# Designing a minibinder against a DUF4178 domain

The target is a DUF4178 domain-containing protein from Bacillota.

Target sequence: MGIFDKIFGRKPGKAGNKVEKRHLLNMRVGDIVSYDLIDYTVVGLIKYEDSGYTWTAYQLEGDGERVWLGVEQDDALEAGIYKPVKLDLGDKPPRKITYRDKVFYLDEAGSATIVAVEGQAGAVAGQRISYWEYEDESEDYALSVEMWGGDLEVSFGYYIHPRELSIMAGSHN

Starting binder: QNEEILEKFREQFKILEELYELAKRRGDEEAIKDAERVRRALSRLLSYYQRGIADDENAEDMFSQRQAYADKLKEYLESQ

Modelled complex:
């Protein structure tokens, strides 16, 4: 236990009505996300909805690179870091994909409506897309496939524990 | 600014300086890069805290994360 823990007492966030208190479900463009010693700025976000379930992809920029942070709350809060990759899947995503010496199996597929967009995320609210989510046998890695306007976009990702992320509001004004 | 918090930052920067110098003496390029990365992350955190961008909870969590990285680097260098 470090002195910070004793001094702060592992303070719960102030019980609050404060919308400015940030967490994985309410980040905005301009907020800062710290992960693996990199301080990323949120430069875009896309919120998806399918059958009452929502999830968010945050576009993060830091240390000379861009990644996507995918966040979903169903039974538990889940998070993953994704990067676009070039992978030709033909005209229909298959049930099984071999990539980087891993075998990915289709876990979920469906259609989603884009319900919110911020920044230069490349999406328009009201747009519908098809999606296919794959996991490898270890369930540590994922492929996310999305059909946008007839184009398949593939991202390779890995799951992280939400506790590995620290979130700071970007606005000072 | 809580002087005890500032002293914790100073102590951690001192530890990182020692690890950086040890890595340099060994010519361990990966350890040098790791020490510099942790130090820069700690420096940014201090700046965020002093500017009010990081609140006390952010500072506690992020400091602990940076300290954990420094601890791993120390264990590696001491095992050499």
């Amino acid at each position: 236990m470090g002195i910070f823990d004793k001094i702060f007492g592992r303070k719960p966030g102030k019980a609050g009505n404060k919308v400015e208190k940030r967490h994985l479900l309410n980040m905005r463009v301009g907020d800062i996300v710290s992960y693996d010693l990199i301080d990323y700025t949120v430069v875009g976000l896309i919120k998806y909805e399918d059958s009452g379930y929502t999830w968010t992809a945050y576009q993060l920029e830091g240390d000379g690179e861009r990644v996507w942070l995918g966040v979903e709350q169903d039974d538990a809060l889940e998070a993953g870091i994704y990067k676009p990759v070039k992978l030709d899947l033909g005209d229909k995503p298959p049930r099984k994909i071999t990539y980087r010496d891993k075998v990915f199996y289709l876990d979920e597929a469906g259609s989603a409506t884009i319900v919110a967009v911020e920044g230069q995320a490349g999406a328009v609210a009201g747009q519908r897309i098809s999606y296919w989510e794959y996991e490898d046998e270890s369930e540590d890695y994922a492929l996310s496939v999305e059909m946008w306007g007839g184009d398949l976009e593939v991202s390779f990702g890995y799951y992280i524990h939400p506790r590995e992320l620290s979130i700071m509001a970007g606005s000072h004004n | 600014q809580n002087e005890e918090i500032l002293e914790k930052f100073r102590e951690q920067f001192k530890i990182l300086e020692e690890l950086y110098e040890l890595a340099k003496r060994r010519g361990d390029e990966e350890a040098i890069k790791d020490a510099e990365r942790v130090r820069r992350a700690l420096s940014r955190l201090l700046s965020y805290y002093q500017r009010g961008i990081a609140d006390d909870e952010n500072a506690e969590d992020m400091f602990s994360q940076r300290q954990a990285y420094a601890d791993k680097l120390k264990e590696y260098l001491e095992s050499q």

All structures and outcomes here are computed predictions, untested by experiment.

## Variant 1

The binder's replacements are arginine 51 to serine, asparagine 58 to glutamate and tyrosine 69 to histidine. Arg51 has no steady contact. In helix 3, Asn58 and Tyr69 hydrogen-bond to the target's Ile167 backbone and Asp36, respectively. Good or bad for binding?

Bad, the prediction says, so the start remains the working design. The binder shifts, and Glu58 reaches target Lys18 and Ala169, perhaps too little compensation for losing the original hydrogen bonds.

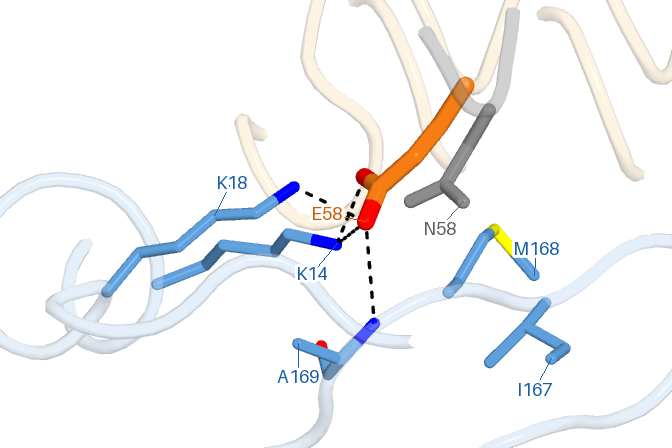
Asparagine 58 to glutamate near target Lys18, Ile167 and Ala169, with the old side chain gray, the new orange and target residues blue. Dashes in these pictures mark polar contacts in a single prediction; the text follows the consensus of the predictions, so the two can differ.

## Variant 2

This variant changes valine 38 to isoleucine, glutamate 60 to leucine and methionine 62 to phenylalanine. Val38, in helix 2, grazes target Leu37. In helix 3, Glu60 lies by target Phe4 and like-charged Asp5, while Met62 meets target Ser166 and Met168. How does binding respond?

Predicted binding improves, and all three replacements are kept. In a shifted pose, Ile38 packs against target Leu37, and Phe62 covers target Ile32, Ser34 and Ser166 through Met168. Leu60 has no steady partner. Broader packing and less charge repulsion may outweigh the hydrogen bonds lost by binder Tyr48 and Asn58.

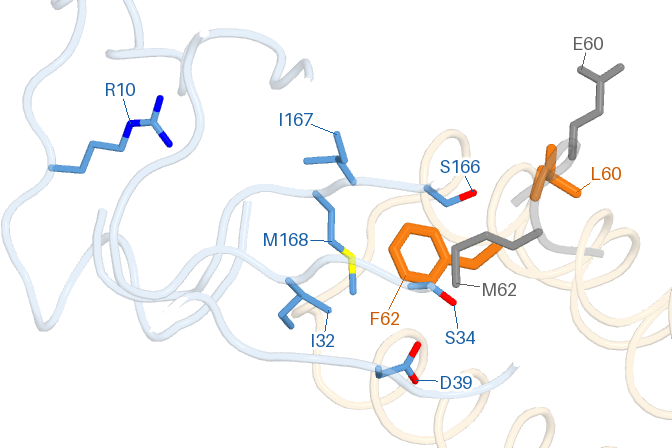
Methionine 62 to phenylalanine and glutamate 60 to leucine, with target Ile32, Ser34 and Met168.

## Variant 3

Next come arginine 37 to alanine, phenylalanine 62 to tyrosine and glutamine 65 to glutamate. Arg37, in helix 2, salt-bridges target Asp36, Phe62 covers the target's Ile32–Met168 patch, and Gln65 hydrogen-bonds to the target's Glu164 backbone. Is this an upgrade?

No, it is a large predicted downgrade, with no reliable pose. Removing a positive charge and adding a negative one plausibly suits this acidic surface poorly.

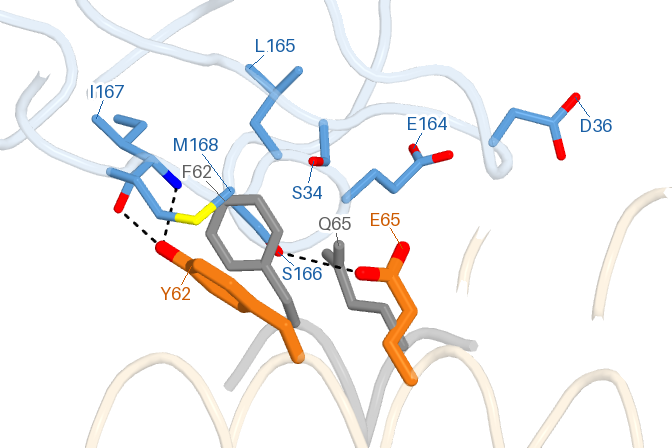
Phenylalanine 62 to tyrosine and glutamine 65 to glutamate, with target Ser34, Glu164 and Met168.

## Variant 4

Here the replacements are arginine 44 to asparagine, glutamate 57 to aspartate and arginine 66 to glycine. The arginines, on helices 2 and 3, both pair with target Asp39; Glu57 pairs with target Lys21. Harmful or helpful to the complex?

Very harmful, as modelled. Asp57 keeps its salt bridge, but both bridges to target Asp39 vanish, and Phe62 loses much of its packing as the binder shifts. The arginines probably act as anchors.

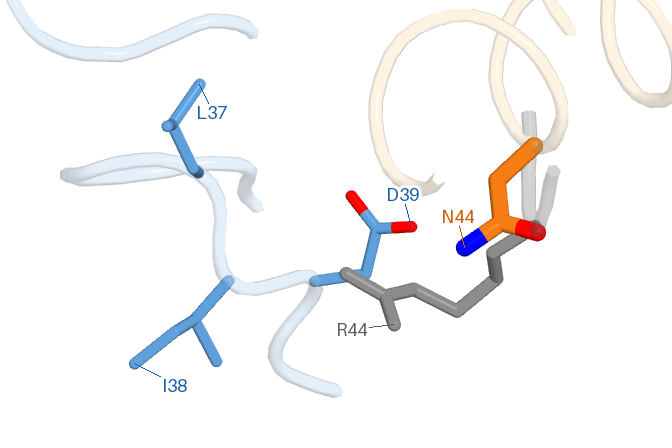
Arginine 44 to asparagine, with target Leu37, Ile38 and Asp39.

## Variant 5

Consider isoleucine 38 to methionine, tyrosine 48 to proline and phenylalanine 62 to methionine. Ile38 touches target Leu37, Tyr48 touches target Asp39 and Met168, and Phe62 covers its patch. Is this a stronger binder?

No, it is predicted to be far weaker, and its placement is uncertain. Proline may distort helix 2, while methionine gives up the aromatic ring at 62.

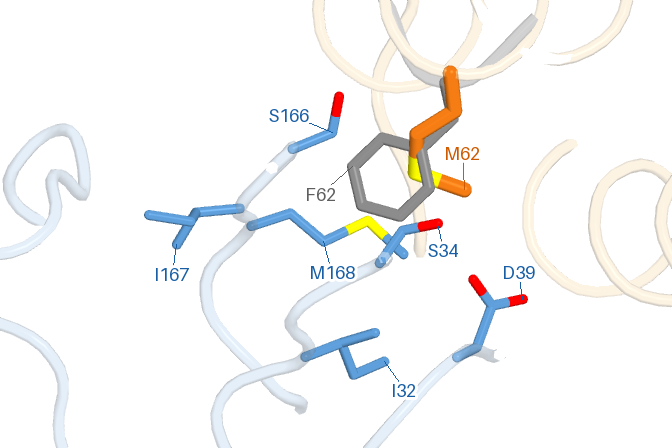
Phenylalanine 62 to methionine, overlaid on the earlier pose with target Ile32, Ser34 and Met168.

## Variant 6

This variant makes two replacements: aspartate 34 to glutamine and tyrosine 69 to histidine. Asp34, in helix 2, has no steady partner; Tyr69 hydrogen-bonds to target Asp36 and leans on target Leu37. Do they impair binding?

No, predicted binding improves, and both enter the working design. Gln34 brushes target Leu37, while His69 keeps only the contact with that leucine. Contacts do not explain the gain, though shedding negative charge might. His69 also appeared in variant 1, so its company evidently matters.

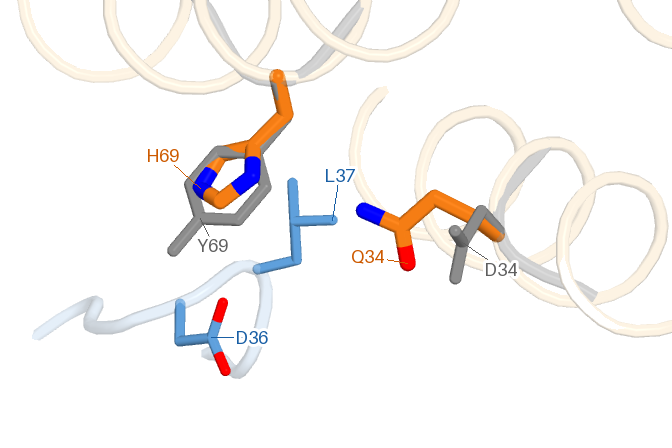
Tyrosine 69 to histidine and aspartate 34 to glutamine, with target Asp36 and Leu37.

## Variant 7

Take arginine 37 to leucine and glutamate 57 to valine. The old residues form salt bridges with target Asp36 and Lys21, respectively. Is that good or bad for binding?

Very bad, by prediction. Leu37 only grazes the target's own Leu37, and Val57 finds no lasting partner. These nonpolar groups apparently cannot make up for the lost charge pairs.

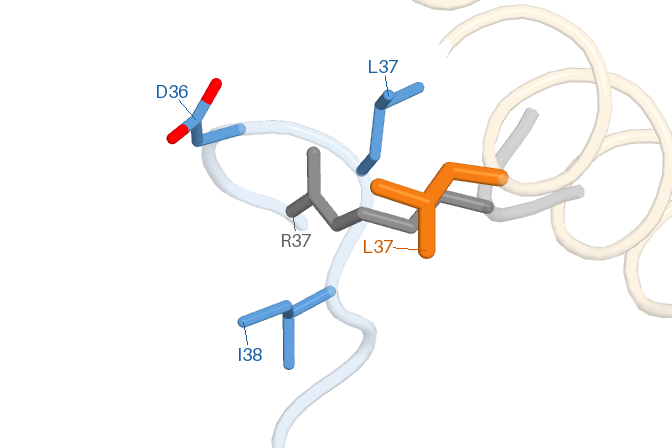
Arginine 37 to leucine, with target Asp36, Leu37 and Ile38.

## Variant 8

Helix 3 receives glutamine 65 to arginine and histidine 69 to tryptophan. Gln65 hydrogen-bonds to target Ser166 and the backbone of Arg163 and Glu164; His69 rests on target Leu37. What happens to binding?

Predicted binding falls sharply. Arg65 retains the bonds to target Arg163 and Ser166, and Trp69 touches target Asp36 and Leu37. These contacts leave the drop unexplained, although bulk may contribute.

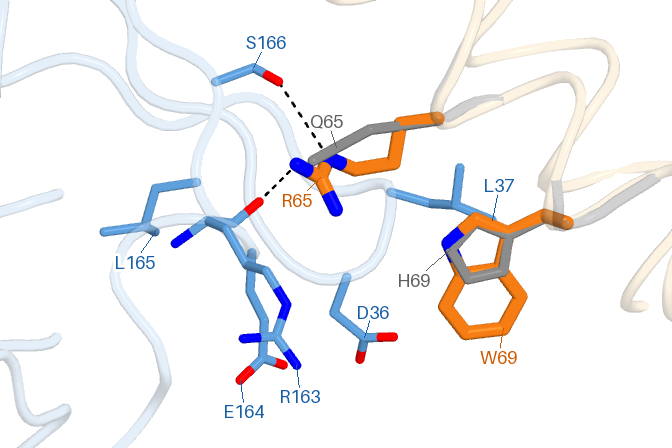
Glutamine 65 to arginine and histidine 69 to tryptophan, with target Leu37, Arg163 and Ser166.

## Variant 9

The replacements are alanine 41 to leucine, isoleucine 53 to alanine and phenylalanine 62 to tyrosine. Ala41, in helix 2, sits against target Leu37. Loop residue Ile53 skims the patch that Phe62 covers. Does this upgrade the working design?

No, it is a steep predicted downgrade, without a dependable pose. Leucine may crowd the interface, and tyrosine's hydroxyl may be costly to bury.

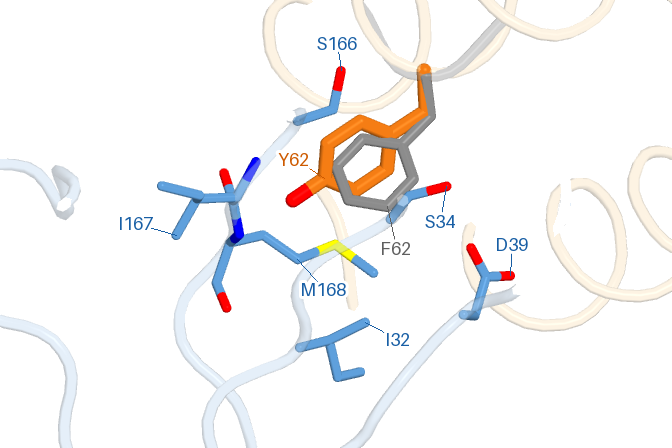
Phenylalanine 62 to tyrosine, overlaid on the earlier pose with target Ile32, Asp39 and Met168.

## Variant 10

Now come tyrosine 48 to lysine, glutamate 57 to arginine and glutamine 65 to glutamate. Tyr48 touches target Met168, Glu57 pairs with target Lys21, and Gln65 bonds to the target's Glu164 backbone. Does this harm or help the complex?

The predicted harm is large, and no convincing pose emerges. Arg57 and Glu65 could each face a like charge.

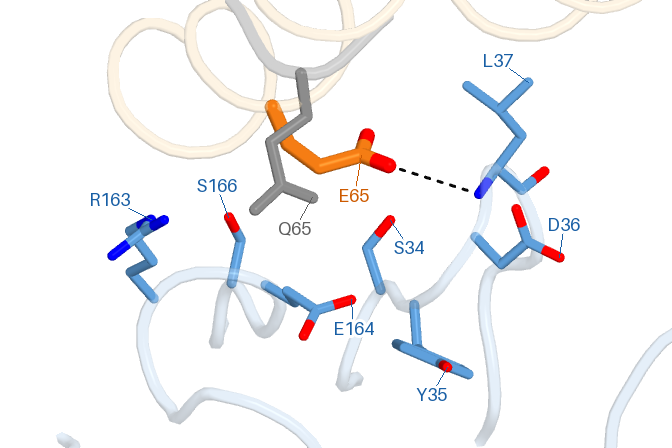
Glutamine 65 to glutamate, with target Asp36, Glu164 and Ser166.

## Variant 11

This variant combines arginine 37 to lysine, alanine 41 to aspartate and aspartate 61 to methionine. The old residues respectively pair with target Asp36, touch target Leu37 and hydrogen-bond to target Ser166. Is binding stronger?

No, it is expected to be much weaker, with the pose unresolved. Lysine preserves the charge, but Asp41 would press an acid against a hydrophobic side chain, one possible cause.

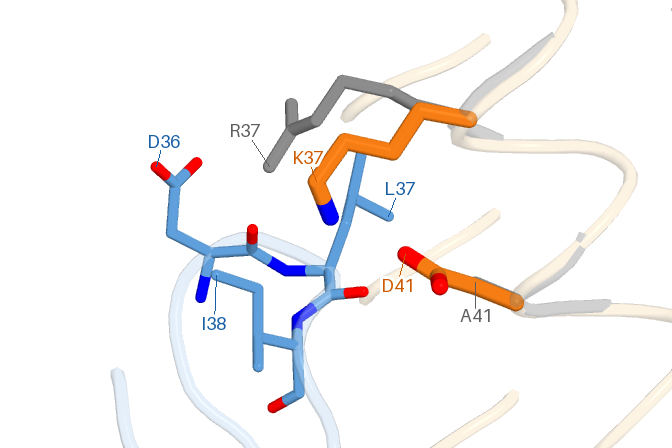
Arginine 37 to lysine and alanine 41 to aspartate, overlaid on the earlier pose with target Asp36 and Leu37.

## Variant 12

Consider arginine 37 to tryptophan, glutamate 57 to aspartate and phenylalanine 62 to arginine. Arg37 and Glu57 pair with target Asp36 and Lys21, and Phe62 covers target Ile32 and Met168. Is binding impaired?

Yes, severely in the prediction, which cannot place the binder reliably. Tryptophan cannot form a salt bridge, and arginine probably suits the largely nonpolar patch poorly.

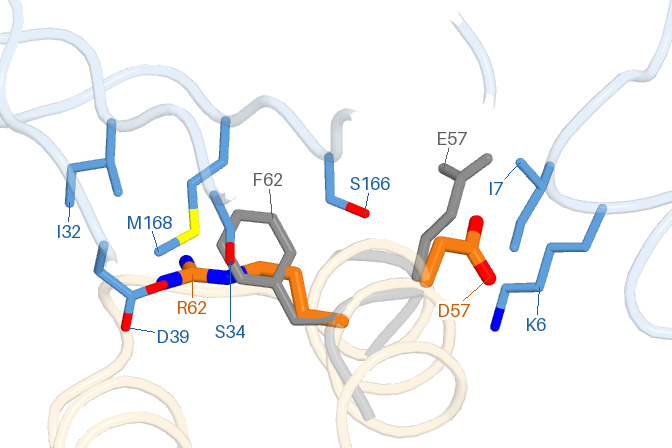
Phenylalanine 62 to arginine and glutamate 57 to aspartate, overlaid on the earlier pose with target Ile32 and Met168.

## Variant 13

Here the replacements are arginine 26 to glutamine, asparagine 58 to glutamate and phenylalanine 62 to methionine. Arg26, in helix 1, has no steady contact; Asn58 and Phe62 share target Met168. Good for binding, or bad?

Very bad, as computed. Glu58 adds a hydrogen bond to the target's Ala169 backbone, but Met62 packs only against target Met168. The lost coverage likely matters more.

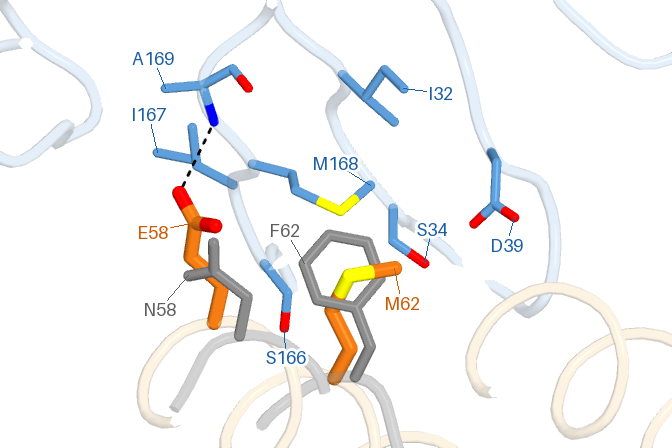
Phenylalanine 62 to methionine and asparagine 58 to glutamate, with target Ile32, Met168 and Ala169.

## Variant 14

Take alanine 41 to leucine and leucine 60 to isoleucine. Ala41 meets target Leu37, and Leu60 grazes target Ile3. How does binding fare?

Predicted binding is greatly impaired. Ile60 has no steady contact. Leu41 still meets target Leu37, but binder Arg37 rearranges and binder Arg44 loses its hydrogen bond to the target backbone, suggesting crowding.

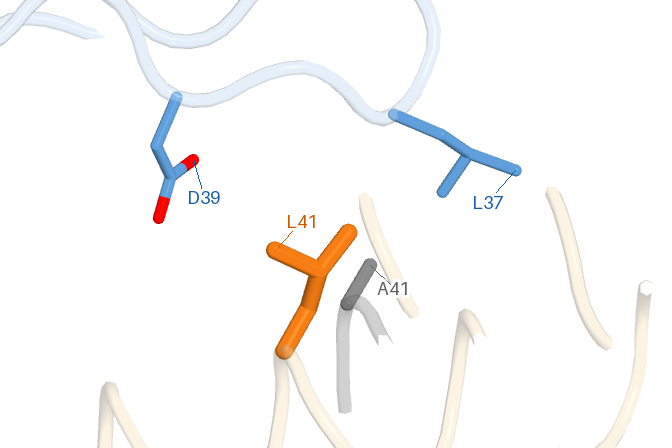
Alanine 41 to leucine, with target Leu37 and Asp39.

## Variant 15

Helix 3 takes aspartate 61 to threonine and glutamine 65 to asparagine. Both old residues hydrogen-bond to target Ser166, and Gln65 also reaches the nearby target backbone. Is this an upgrade?

No, it is a predicted downgrade. Both new residues merely brush target Ser166, apparently giving up hydrogen bonds without packing in return.

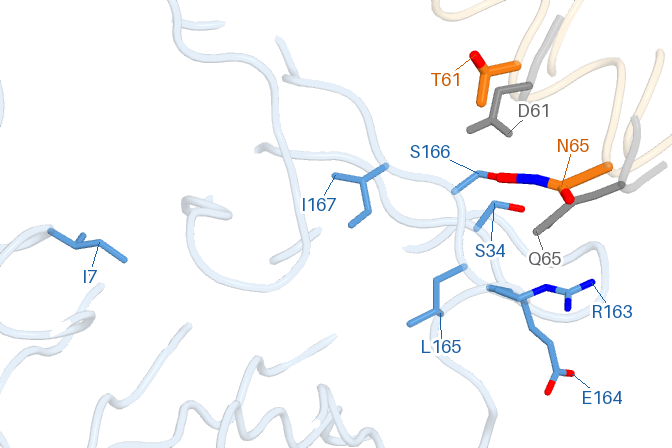
Glutamine 65 to asparagine and aspartate 61 to threonine, with target Arg163, Glu164 and Ser166.

## Variant 16

This variant brings isoleucine 53 to phenylalanine, asparagine 58 to histidine and phenylalanine 62 to tyrosine. All three old residues lie by target Met168, Ile53 only loosely. Harmful or helpful?

The model finds it very harmful. The binder shifts: Phe53 meets target Val19, His58 meets target Lys21, and Tyr62 contacts target Ser166 and Ile167. Leaving target Met168 and breaking binder Arg66's salt bridge probably outweigh these contacts.

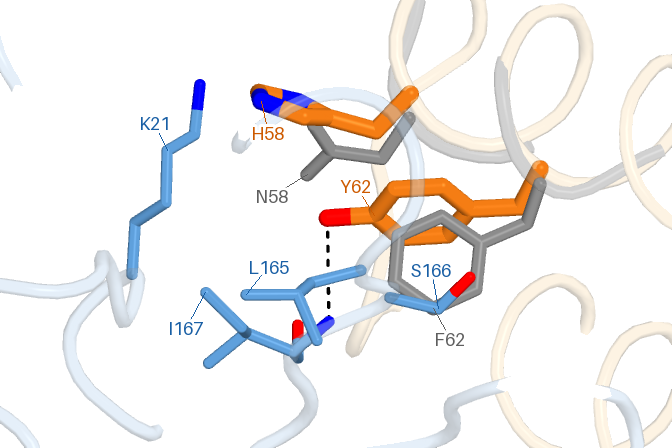
Phenylalanine 62 to tyrosine and asparagine 58 to histidine, with target Lys21, Ser166 and Ile167.

## Variant 17

The replacements are lysine 8 to methionine, glutamine 50 to glutamate and glutamine 65 to leucine. Lys8, in helix 1, and Gln50, in helix 2, lack steady contacts. Gln65 hydrogen-bonds to target Arg163, Glu164 and Ser166. Is this a stronger binder?

Yes, it is predicted to be stronger, and all three are kept. Met8 packs against target Ile3, and Leu65 against target Glu164 and Leu165, while Glu50 remains unengaged. The new packing plausibly repays the lost hydrogen bonds.

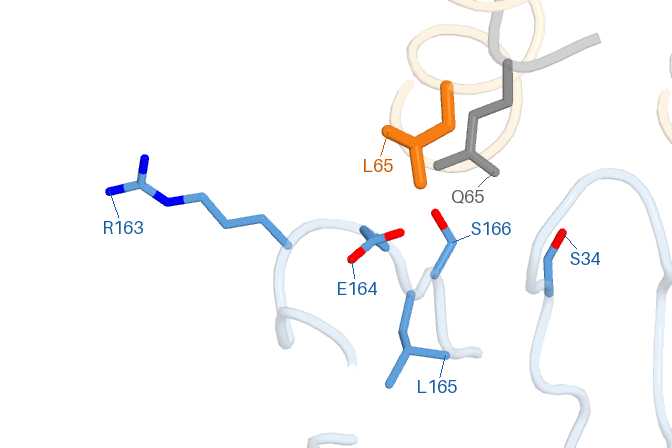
Glutamine 65 to leucine, with target Glu164, Leu165 and Ser166.

## What this target wants

Variant 17, which also carries the replacements from variants 2 and 6, is the best design. It has a confidently modelled interface and far better predicted binding than the start.

Final binder: QNEEILEMFREQFKILEELYELAKRRGDEEAIKQAERIRRALSRLLSYYERGIADDENALDFFSLRQAHADKLKEYLESQ

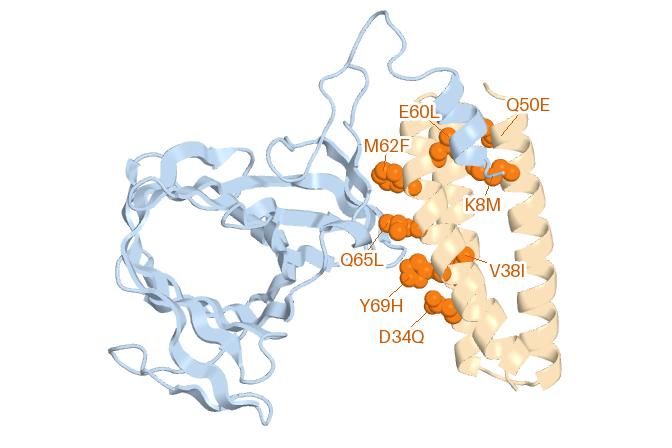
The final complex, with the target pale blue, the binder pale orange and side chains that differ from the start as orange spheres.

Replacements always came in groups, so individual roles are inferences. The predictions favor phenylalanine at binder position 62, spread across target Ile32, Ser34 and Ser166 through Met168, with binder Tyr48 and Asn58 also against Met168. Around target Leu37, they favor binder Ile38, His69 and a small Ala41. Complementary charges flank this packing: binder Arg37 for target Asp36, Arg44 and Arg66 for target Asp39, and Glu57 for target Lys21.

Nonpolar side chains complete the modelled interface. Binder Leu65 meets target Glu164 and Leu165, while binder Met8 and Leu60 engage the target's N-terminal helix at Ile3, Phe4, Ile7 and Phe8.

The predictions argue against removing the salt bridges, putting bulk or charge at 41, placing charge at 65, introducing proline into helix 2, or exchanging Phe62, even for tyrosine.